# Antibody Fv against a DUF4325 domain-containing protein: swap by swap

The target is a DUF4325 domain-containing protein from an unclassified Elusimicrobiota bacterium. The binder is an antibody Fv, with residues numbered sequentially along each chain.

Target sequence: MTSSDGIKTQLKIKDLCGRSTVTRQDGKKVYRVIIKHWDKVDRIEVDFGNLTIASVSFLDEAVGQLALRYTRNEFASKIKLCRITHRDKRLLNDIITSRYRQRRKKNRI

Starting binder, VH and VL: VH: EVQLVESGGGLVQPGGSLRLSCAASEFTISDYAMSWVRQAPGKGLEWVSVIWDNGDTLYADSVKGRFTISRDSSKNTLYLQMNSLRAEDTAVYYCARGYAPVYLDYWGQGTLVTVSS VL: DIQMTQPPSPLFASVGDRVTITCRASQSVRKGLAWYQQKPGKAPKLLIYKASNLYSGVPSRFSGSGSETEFTLTISSLQPDDFATYYCQQVYDDASTFGQGTKVEIK

Predicted structure:
């Protein structure tokens, strides 16, 4: 753990939430853990393995809301998404993009 | 080794158009954020535009509406379409690859665009 | 846009000197700050990213520090190869901006 890439932590969503079918409330828990670690590590690996994600609400609460707090470049530098399906990744990318565009309009002229 | 080679610069009259190309080798262009940065003679660096790996784009206010960044994955090439050119667009134009994700770790040699009557 | 201000050029120095170059942002950019080196007729080279991380292959005499609005590039013992212009760049905002540059010249 002495590399220039820095300190990493892995957040396995199933282990954190204790279930395969995750809820909006599970999303809020994931978000809180991410925030807790944000300034303590260089990279947070968010692992979507063994989950059933059927709703935009979980994706938005867990990860999408980070776009309201951090810039696109901060998010991309800190967060790595692991074992996420193509479908869920596309949904999450759409959510994140929408949040950044919303943020830009409010914070810039 | 990673290389970026710009081309398409030249002399153009105000109001004219040019398309710059940036050929990339040893990496897949669509896996990275790619940027255009320009430098007027004797002046500092000015960010012009970025295209992120997901295809989103953004432009400096000074070029918004006149310039379009794009890429062609089949040719592994980045483009900058420059329309309605003005004298103040005169500069060396660099393409650059994003690292972590928009720190610019590899730059091309630059191509000179001169806008003069 | 976020304005990045560097001290007036040139900065005169001799080989062996400790050289510091500052960069101030008009608002917080957290750690979203890069340093580049550019020599005449050449493209810039990335030195430092995320305010303090040394890019691969960059000599260890280069270091970066700071956060929020105040940043410093330090060259611990200036070498002949280090006479160049140095730019900071904020990448905190999607629309990034560069400082105007600080030229290090031989004394």
């Amino acid at each position: 753990m002495t590399s220039s890439d820095g300190i990493k932590t892995q957040l396995k969503i199933k282990d954190l939430c204790g279930r395969s079918t995750v809820t909006r409330q599970d999303g809020k828990k994931v978000y809180r853990v991410i925030i807790k670690h944000w300034d303590k590590v260089d990279r947070i690996e968010v692992d979507f393995g063994n989950l059933t994600i059927a709703s935009v609400s979980f994706l938005d609460e867990a990860v999408g809301q980070l776009a309201l707090r951090y810039t696109r470049n901060e998010f991309a530098s800190k967060i790595k998404l692991c074992r996420i399906t193509h479908r869920d990744k596309r949904l999450l990318n759409d959510i994140i993009t929408s949040r950044y565009r919303q943020r830009r309009k409010k914070n810039r002229i | 080794e990673v290389q970026l080679v710009e081309s398409g610069g030249g002399l153009v009259q105000p109001g004219g158009s040019l398309r710059l190309s940036c050929a990339a080798s040893e990496f897949t262009i669509s896996d990275y954020a790619m940027s255009w940065v320009r430098q007027a003679p004797g002046k500092g660096l000015e960010w012009v535009s970025v295209i992120w790996d997901n295809g989103d784009t953004l432009y400096a206010d000074s070029v918004k509406g006149r310039f379009t960044i794009s890429r062609d994955s089949s040719k592994n090439t980045l483009y900058l379409q420059m329309n309605s050119l003005r004298a103040e667009d005169t500069a060396v134009y660099y393409c650059a690859r994003g690292y972590a994700p928009v720190y610019l770790d590899y730059w091309g040699q630059g191509t000179l665009v001169t806008v003069s009557s | 846009d976020i304005q990045m201000t560097q001290p007036p050029s040139p900065l005169f120095a001799s080989v062996g000197d400790r050289v510091t170059i500052t960069c101030r942002a008009s608002q917080s950019v957290r750690k979203g700050l890069a340093w580049y080196q550019q020599k005449p007729g050449k493209a810039p080279k990335l030195l430092i990213y995320k305010a303090s991380n040394l890019y691969s292959g960059v000599p260890s005499r280069f270091s970066g520090s700071g956060s929020e609005t105040e940043f410093t590039l330090t060259i611990s013992s200036l070498q002949p190869d280090d006479f160049a212009t140095y730019y900071c760049q904020q990448v905190y905002d999607d629309a990034s901006t560069f400082g105007q540059g600080t030229k290090v010249e031989i004394k």

Every structure and every binding outcome below is a computed prediction; none comes from a laboratory measurement.

## Mutant 1: VH p.Ala100Pro with VL p.Asn53Trp

Q: The starting design is the current lead. In CDR-H3, VH Ala100 only grazes target Ser77; in CDR-L2, VL Asn53 has no steady target contact. What consequence do p.Ala100Pro and p.Asn53Trp together have for binding?

A: Binding is predicted to become stronger, and the pair becomes the current lead. VL Trp53 now packs on target Ser4 and Asp42, while VH Pro100 still only grazes Ser77. The binder also settles into a shifted pose. The large aromatic side chain probably adds contact surface, but the two swaps are not separated.

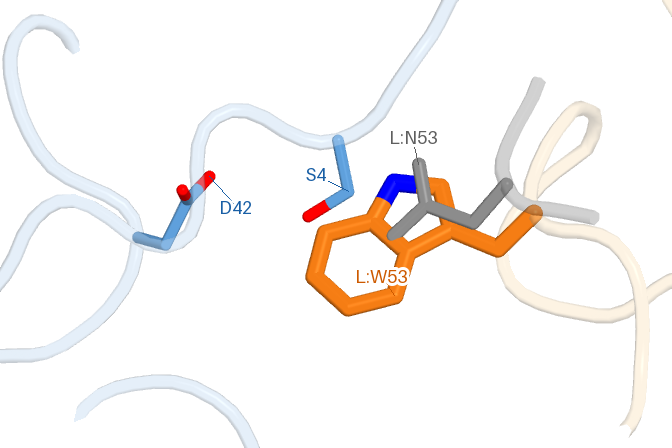
Close-up of VL p.Asn53Trp near target Ser4 and Asp42, with the old side chain gray, the new one orange and the target's residues blue. Here and below, any dashes link polar atoms that lie close in one sampled model; the text follows the consensus of the predictions, so the two can differ.

## Mutant 2: VH p.Asp56Leu

Q: VH Asp56, in CDR-H2, forms salt bridges with target Arg72 and Arg101. Does p.Asp56Leu improve complementarity at the interface?

A: No, binding is predicted to worsen by a large margin, so the lead stands. The model gives no reliable placement for the mutant, so Leu56 has no contacts to read. A likely reason is charge: leucine cannot pair with arginine as aspartate does.

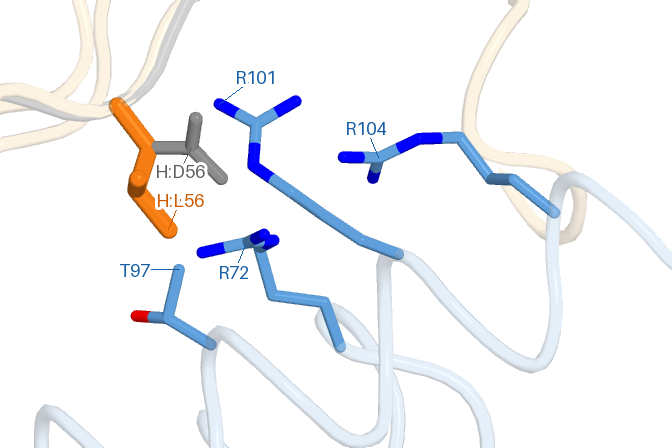
Close-up of VH p.Asp56Leu, laid onto the earlier design's pose, with target Arg72, Thr97, Arg101 and Arg104.

## Mutant 3: VH p.Trp52Leu

Q: VH Trp52, also in CDR-H2, packs on target Arg72. Is the p.Trp52Leu variant predicted to strengthen or weaken binding?

A: Predicted to weaken it; the swap is dropped. Leu52 still packs on Arg72, so the contact survives in kind. Leucine is smaller and has no aromatic ring, which probably makes it a poorer partner for the long, charged arginine side chain.

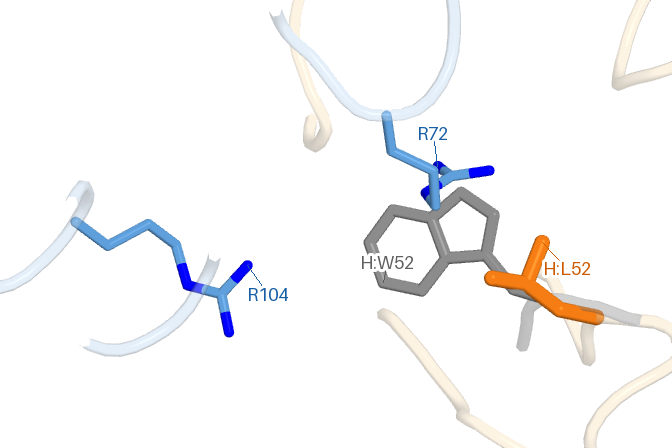
Close-up of VH p.Trp52Leu with target Arg72 and Arg104.

## Mutant 4: VL p.Arg30Leu

Q: VL Arg30, in CDR-L1, packs on target Glu74 and forms a salt bridge with it, though it also sits near the like-charged target Arg103. Explain how p.Arg30Leu changes binding.

A: It erodes predicted binding severely, and the lead is unchanged. The mutant has no dependable pose. Leucine removes the positive charge that pairs with Glu74, and that loss plausibly outweighs any relief from the nearby Arg103.

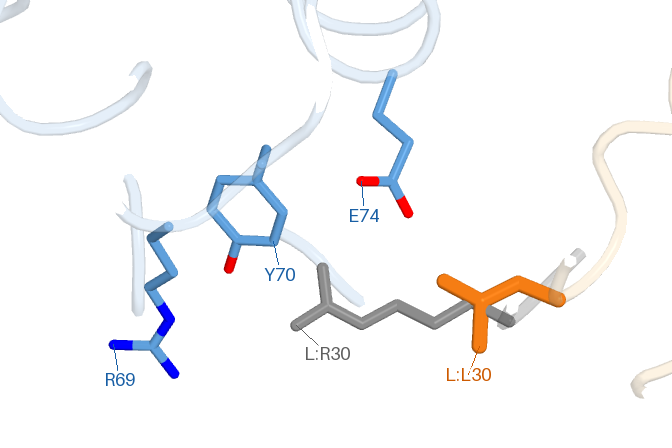
Close-up of VL p.Arg30Leu with target Arg69, Tyr70 and Glu74.

## Mutant 5: VH p.Pro101Thr with VH p.Val102Ile

Q: Both residues lie in CDR-H3. VH Pro101 packs on target Asn73 and Ala76, and VH Val102 packs on Asn73. Say what p.Pro101Thr and p.Val102Ile do together to the interaction.

A: Nothing notable; the predicted interaction holds at about the same strength, and the lead is kept as it was. Thr101 still packs on Asn73 and Ala76, and Ile102 on Asn73. The new side chains are close enough in size, it seems, to fill the same space.

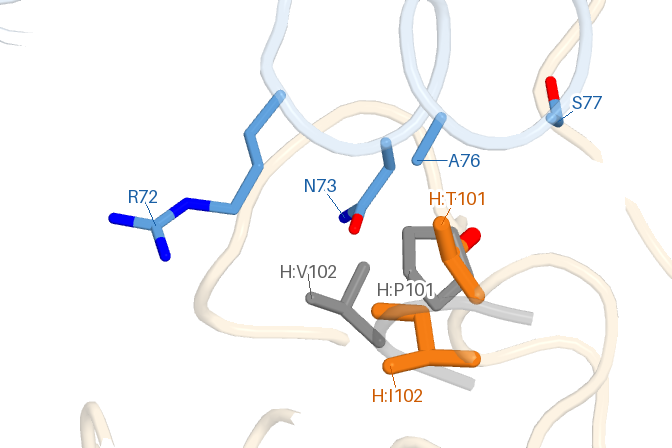
Close-up of VH p.Pro101Thr and p.Val102Ile with target Arg72, Asn73, Ala76 and Ser77.

## Mutant 6: VL p.Ser52Gly with VL p.Tyr92Ala

Q: VL Ser52, in CDR-L2, touches target Thr2 only lightly. VL Tyr92, in CDR-L3, packs on target Thr71 and Glu74, hydrogen-bonds to Arg103, and makes a backbone hydrogen bond to Thr71. Tell me plainly whether p.Ser52Gly and p.Tyr92Ala help or harm the binder's binding.

A: They harm it, by prediction, and neither is carried forward. Ala92 keeps only the backbone hydrogen bond to Thr71, and Gly52 has no steady contact. VL Trp53 also loses its packing on Asp42. Alanine's small side chain probably cannot replace tyrosine's ring and hydroxyl, though the swaps are tested jointly.

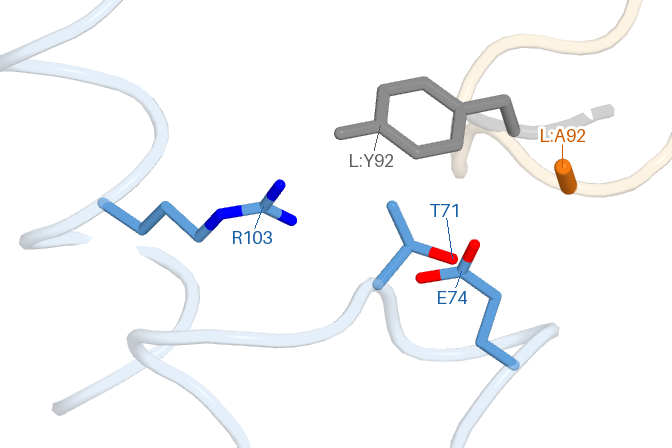
Close-up of VL p.Tyr92Ala with target Thr71, Glu74 and Arg103.

## Mutant 7: VL p.Arg30Asp

Q: VL Arg30 returns, with its packing and salt bridge to target Glu74 and its uneasy closeness to Arg103. What consequence does p.Arg30Asp have for binding?

A: Binding is predicted to become far weaker, and Arg30 stays. No trustworthy pose emerges. Reversing the charge would set aspartate against Glu74, a likely source of repulsion.

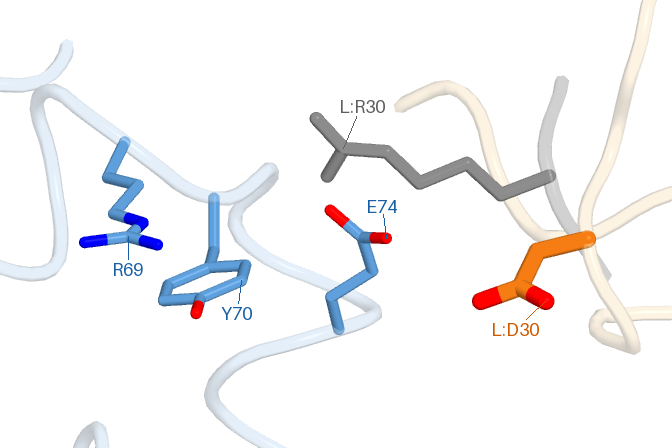
Close-up of VL p.Arg30Asp with target Arg69, Tyr70 and Glu74.

## Mutant 8: VH p.Leu58Val with VL p.Arg30Lys

Q: VH Leu58, in CDR-H2, packs on target Arg104. VL Arg30 packs on and salt-bridges Glu74, near Arg103. Do p.Leu58Val and p.Arg30Lys improve complementarity?

A: No, binding is predicted to worsen, and the lead remains. The model places neither new residue with confidence. Lysine preserves the positive charge, so charge alone does not rescue this pair; the shorter valine may also cost contact with Arg104. The shares cannot be divided.

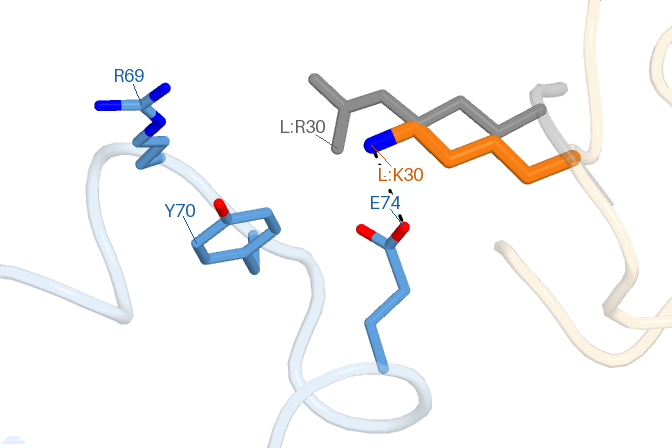
Close-up of VL p.Arg30Lys with target Arg69, Tyr70 and Glu74.

## Mutant 9: VH p.Asp56Gly with VH p.Val102Ile

Q: VH Asp56 salt-bridges target Arg72 and Arg101, while VH Val102 packs on Asn73. Is the p.Asp56Gly and p.Val102Ile variant predicted to strengthen or weaken binding?

A: Predicted to weaken it, so both swaps are set aside. Gly56 has no steady target contact, whereas Ile102 still packs on Asn73. The lost negative charge is the likelier cause, since isoleucine also appears in the roughly neutral mutant 5, but this pair does not prove it.

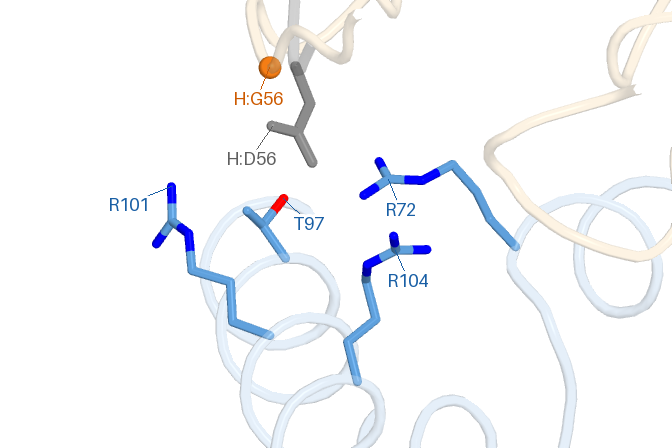
Close-up of VH p.Asp56Gly with target Arg72, Thr97, Arg101 and Arg104.

## Mutant 10: VL p.Arg30Gly

Q: VL Arg30 again begins with its packing and salt bridge to target Glu74, and with Arg103 close by. Explain how p.Arg30Gly changes binding.

A: It erodes predicted binding heavily, and the lead keeps its arginine. There is no confident placement to inspect. Glycine has neither charge nor side chain to offer Glu74, which probably explains the drop.

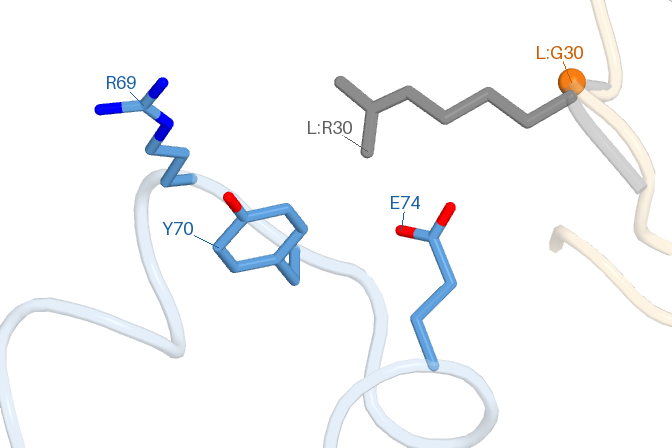
Close-up of VL p.Arg30Gly with target Arg69, Tyr70 and Glu74.

## Mutant 11: VH p.Ile29Phe with VL p.Val29Ile

Q: VH Ile29, in CDR-H1, and VL Val29, in CDR-L1, both lack steady target contacts. Say what p.Ile29Phe and p.Val29Ile do to the interaction.

A: They tighten the predicted interaction, and the pair joins the current lead. Neither new residue gains a steady contact of its own. The pose shifts: VH Pro100 now packs on target Arg43, while VH Pro101 gives up Asn73 and VL Arg30 gives up its packing on Glu74. These mixed changes do not explain the gain.

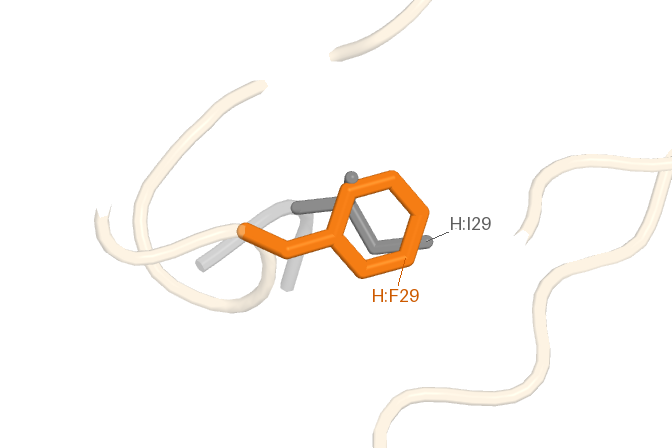
Close-up of VH p.Ile29Phe, with the old binder laid onto the new pose and no target residue close enough to be drawn.

## Mutant 12: VL p.Tyr92Val

Q: In the new lead, VL Tyr92 packs on target Thr71 and Glu74 and makes its backbone hydrogen bond to Thr71. Tell me plainly whether p.Tyr92Val helps or harms binding.

A: It harms predicted binding badly, so Tyr92 stays. The mutant has no reliable pose. This swap stands alone, so the loss belongs to position 92; valine probably lacks the size and aromatic surface needed there.

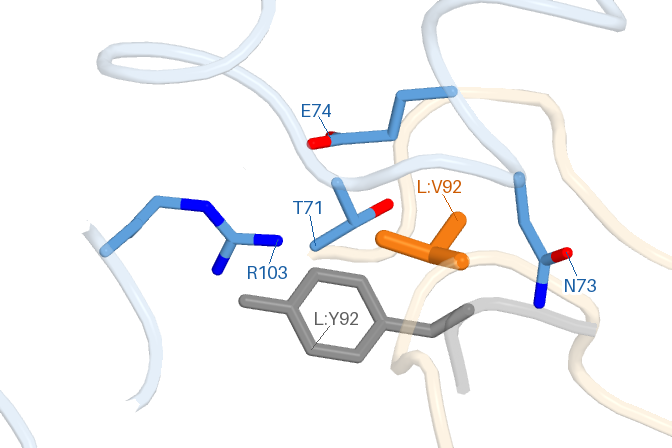
Close-up of VL p.Tyr92Val with target Thr71, Asn73, Glu74 and Arg103.

## Mutant 13: VL p.Asp94Thr

Q: VL Asp94, in CDR-L3, packs on target Arg72 and forms a salt bridge with it. What consequence does p.Asp94Thr have for binding?

A: Binding is predicted to become weaker, and the swap is not kept. Thr94 still packs on Arg72 but loses the salt bridge, the likely main cost because threonine is uncharged. Elsewhere, VL Arg30 regains packing on Glu74, but VL Tyr49 loses its hydrogen bond to Asp42 and VH Pro100 its packing on Arg43.

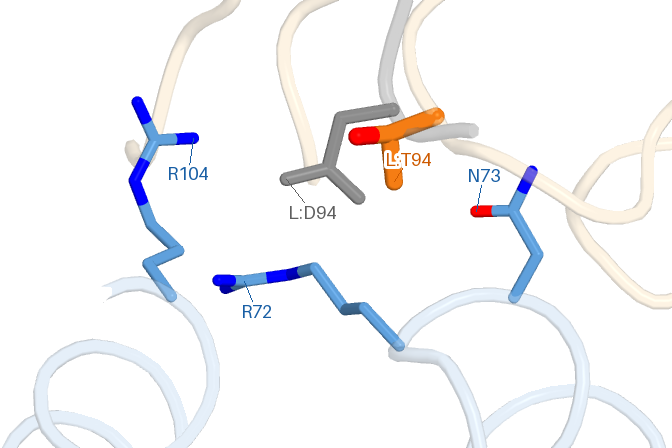
Close-up of VL p.Asp94Thr with target Arg72, Asn73 and Arg104.

## Mutant 14: VH p.Pro100Lys with VL p.Trp53Tyr

Q: VH Pro100 packs on target Arg43 and Ser77; VL Trp53 packs on Gly6, Ile7, Val41 and Asp42. Do p.Pro100Lys and p.Trp53Tyr improve complementarity?

A: No, binding is predicted to worsen, and the lead holds. Tyr53 merely brushes Asp42, and Lys100 keeps a backbone hydrogen bond to Ser77. The pose shifts, and VL Tyr49 and Lys50 lose hydrogen bonds to Asp42. The smaller tyrosine probably covers less surface than tryptophan, and lysine adds positive charge near Arg43; either could contribute.

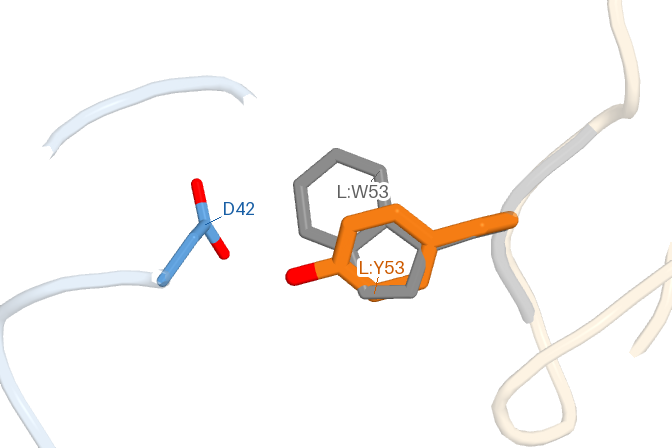
Close-up of VL p.Trp53Tyr near target Asp42, with the old binder laid onto the new pose.

## Mutant 15: VH p.Tyr103Asn with VL p.Tyr92Phe

Q: VH Tyr103, in CDR-H3, lightly touches target Ser77. VL Tyr92 packs on Thr71 and Glu74, with a backbone hydrogen bond to Thr71. Is the p.Tyr103Asn and p.Tyr92Phe variant predicted to strengthen or weaken binding?

A: Predicted to weaken it; both tyrosines remain. Phe92 reproduces the listed contacts of Tyr92, while Asn103 has no steady one. The pose also shifts, costing VL Arg30 a hydrogen bond to the Arg69 backbone. The contacts do not show which swap is responsible.

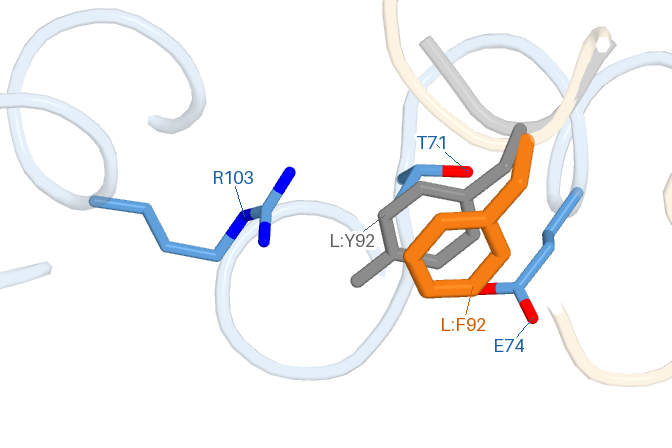
Close-up of VL p.Tyr92Phe with target Thr71, Glu74 and Arg103.

## Mutant 16: VH p.Pro100Ala with VL p.Tyr92Trp

Q: VH Pro100 packs on target Arg43 and Ser77, and VL Tyr92 on Thr71 and Glu74. Explain how p.Pro100Ala and p.Tyr92Trp change binding.

A: They erode predicted binding sharply, and the lead is untouched. With no dependable pose, the contacts explain nothing directly. Tryptophan may be too bulky for the space tyrosine occupies, but alanine at position 100 changes at the same time.

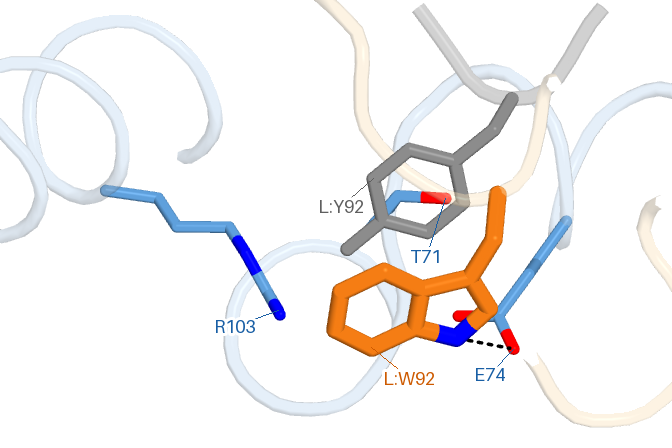
Close-up of VL p.Tyr92Trp with target Thr71, Glu74 and Arg103.

## Mutant 17: VH p.Tyr99Asn

Q: VH Tyr99, in CDR-H3, has no steady target contact. Say what p.Tyr99Asn does to the interaction.

A: It tightens the predicted interaction and becomes part of the current lead. Asn99 just grazes target Ser4, and VH Trp52 gains packing on Ala76. Yet VH Pro100 loses Arg43, VH Pro101 loses Ser77, and VL Asp94 loses its salt bridge with Arg72. The contacts leave the improvement unexplained.

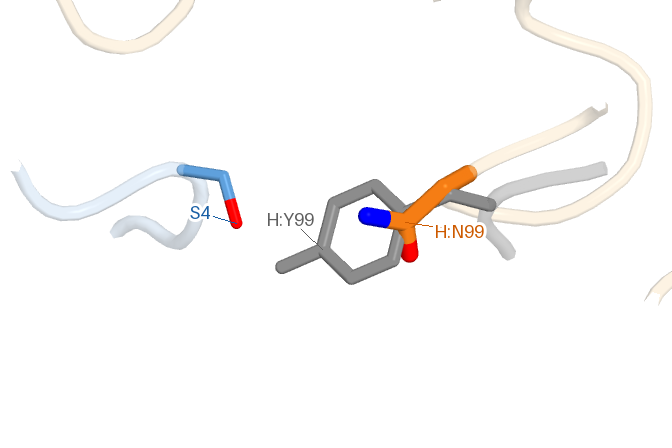
Close-up of VH p.Tyr99Asn with target Ser4.

## Mutant 18: VH p.Val102Ile with VL p.Tyr92Ser

Q: VH Val102 packs on target Asn73. VL Tyr92 packs on Thr71 and Glu74, hydrogen-bonds to Arg103, and makes its backbone hydrogen bond to Thr71. Tell me plainly whether p.Val102Ile and p.Tyr92Ser help or harm binding.

A: They harm predicted binding greatly, and neither is adopted. No confident pose is available. Serine is small and has no ring, so it is the likelier culprit, given that isoleucine also sits in the near-neutral mutant 5.

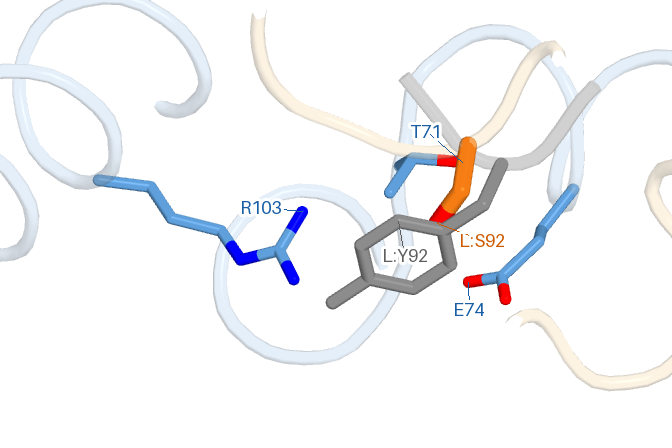
Close-up of VL p.Tyr92Ser with target Thr71, Glu74 and Arg103.

## The best design and its lessons

The overall best is the lead from mutant 17. It carries VH p.Ile29Phe, p.Tyr99Asn and p.Ala100Pro, with VL p.Val29Ile and p.Asn53Trp. It is predicted to bind far better than the start, and its modelled interface is held with moderate confidence.

Final binder, VH and VL: VH: EVQLVESGGGLVQPGGSLRLSCAASEFTFSDYAMSWVRQAPGKGLEWVSVIWDNGDTLYADSVKGRFTISRDSSKNTLYLQMNSLRAEDTAVYYCARGNPPVYLDYWGQGTLVTVSS VL: DIQMTQPPSPLFASVGDRVTITCRASQSIRKGLAWYQQKPGKAPKLLIYKASWLYSGVPSRFSGSGSETEFTLTISSLQPDDFATYYCQQVYDDASTFGQGTKVEIK

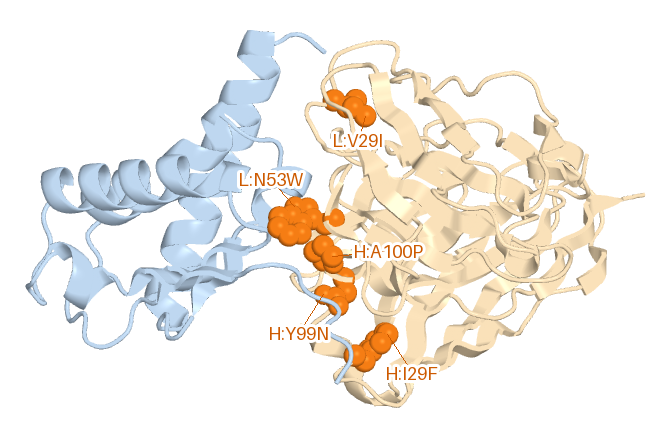
The whole final complex, with the target pale blue, the binder pale orange and the side chains that differ from the start shown as orange spheres.

What does this target want from a binder? The predictions favor matching its charges. VL position 30 wants arginine opposite target Glu74: leucine, aspartate and glycine each fare far worse alone, and lysine fares worse alongside another swap. VH position 56 wants aspartate facing the target's arginines; leucine is costly alone, and glycine does poorly in a pair. VL position 94 also favors aspartate over threonine, although its arginine partner shifts from Arg72 to Arg104 in the final model.

Aromatic side chains matter too. VL position 92 favors tyrosine. Valine fails alone, while alanine, phenylalanine, tryptophan and serine all fail in pairs, so their separate costs are less certain. VH position 52 favors tryptophan over leucine against Arg72. Tryptophan at VL position 53 appears in a successful pair, and tyrosine there in a weaker one, which supports a broad aromatic surface without proving it.

VH positions 101 and 102 seem more forgiving, since threonine and isoleucine together change little. Proline at VH position 100 comes with one gain, but always alongside another swap. The gains from VH position 99 and the paired position 29 swaps are worth keeping, though their contacts do not explain them. What to avoid, on these predictions, is removing or reversing a charge that has an opposite partner, or trimming an aromatic side chain that packs on the target.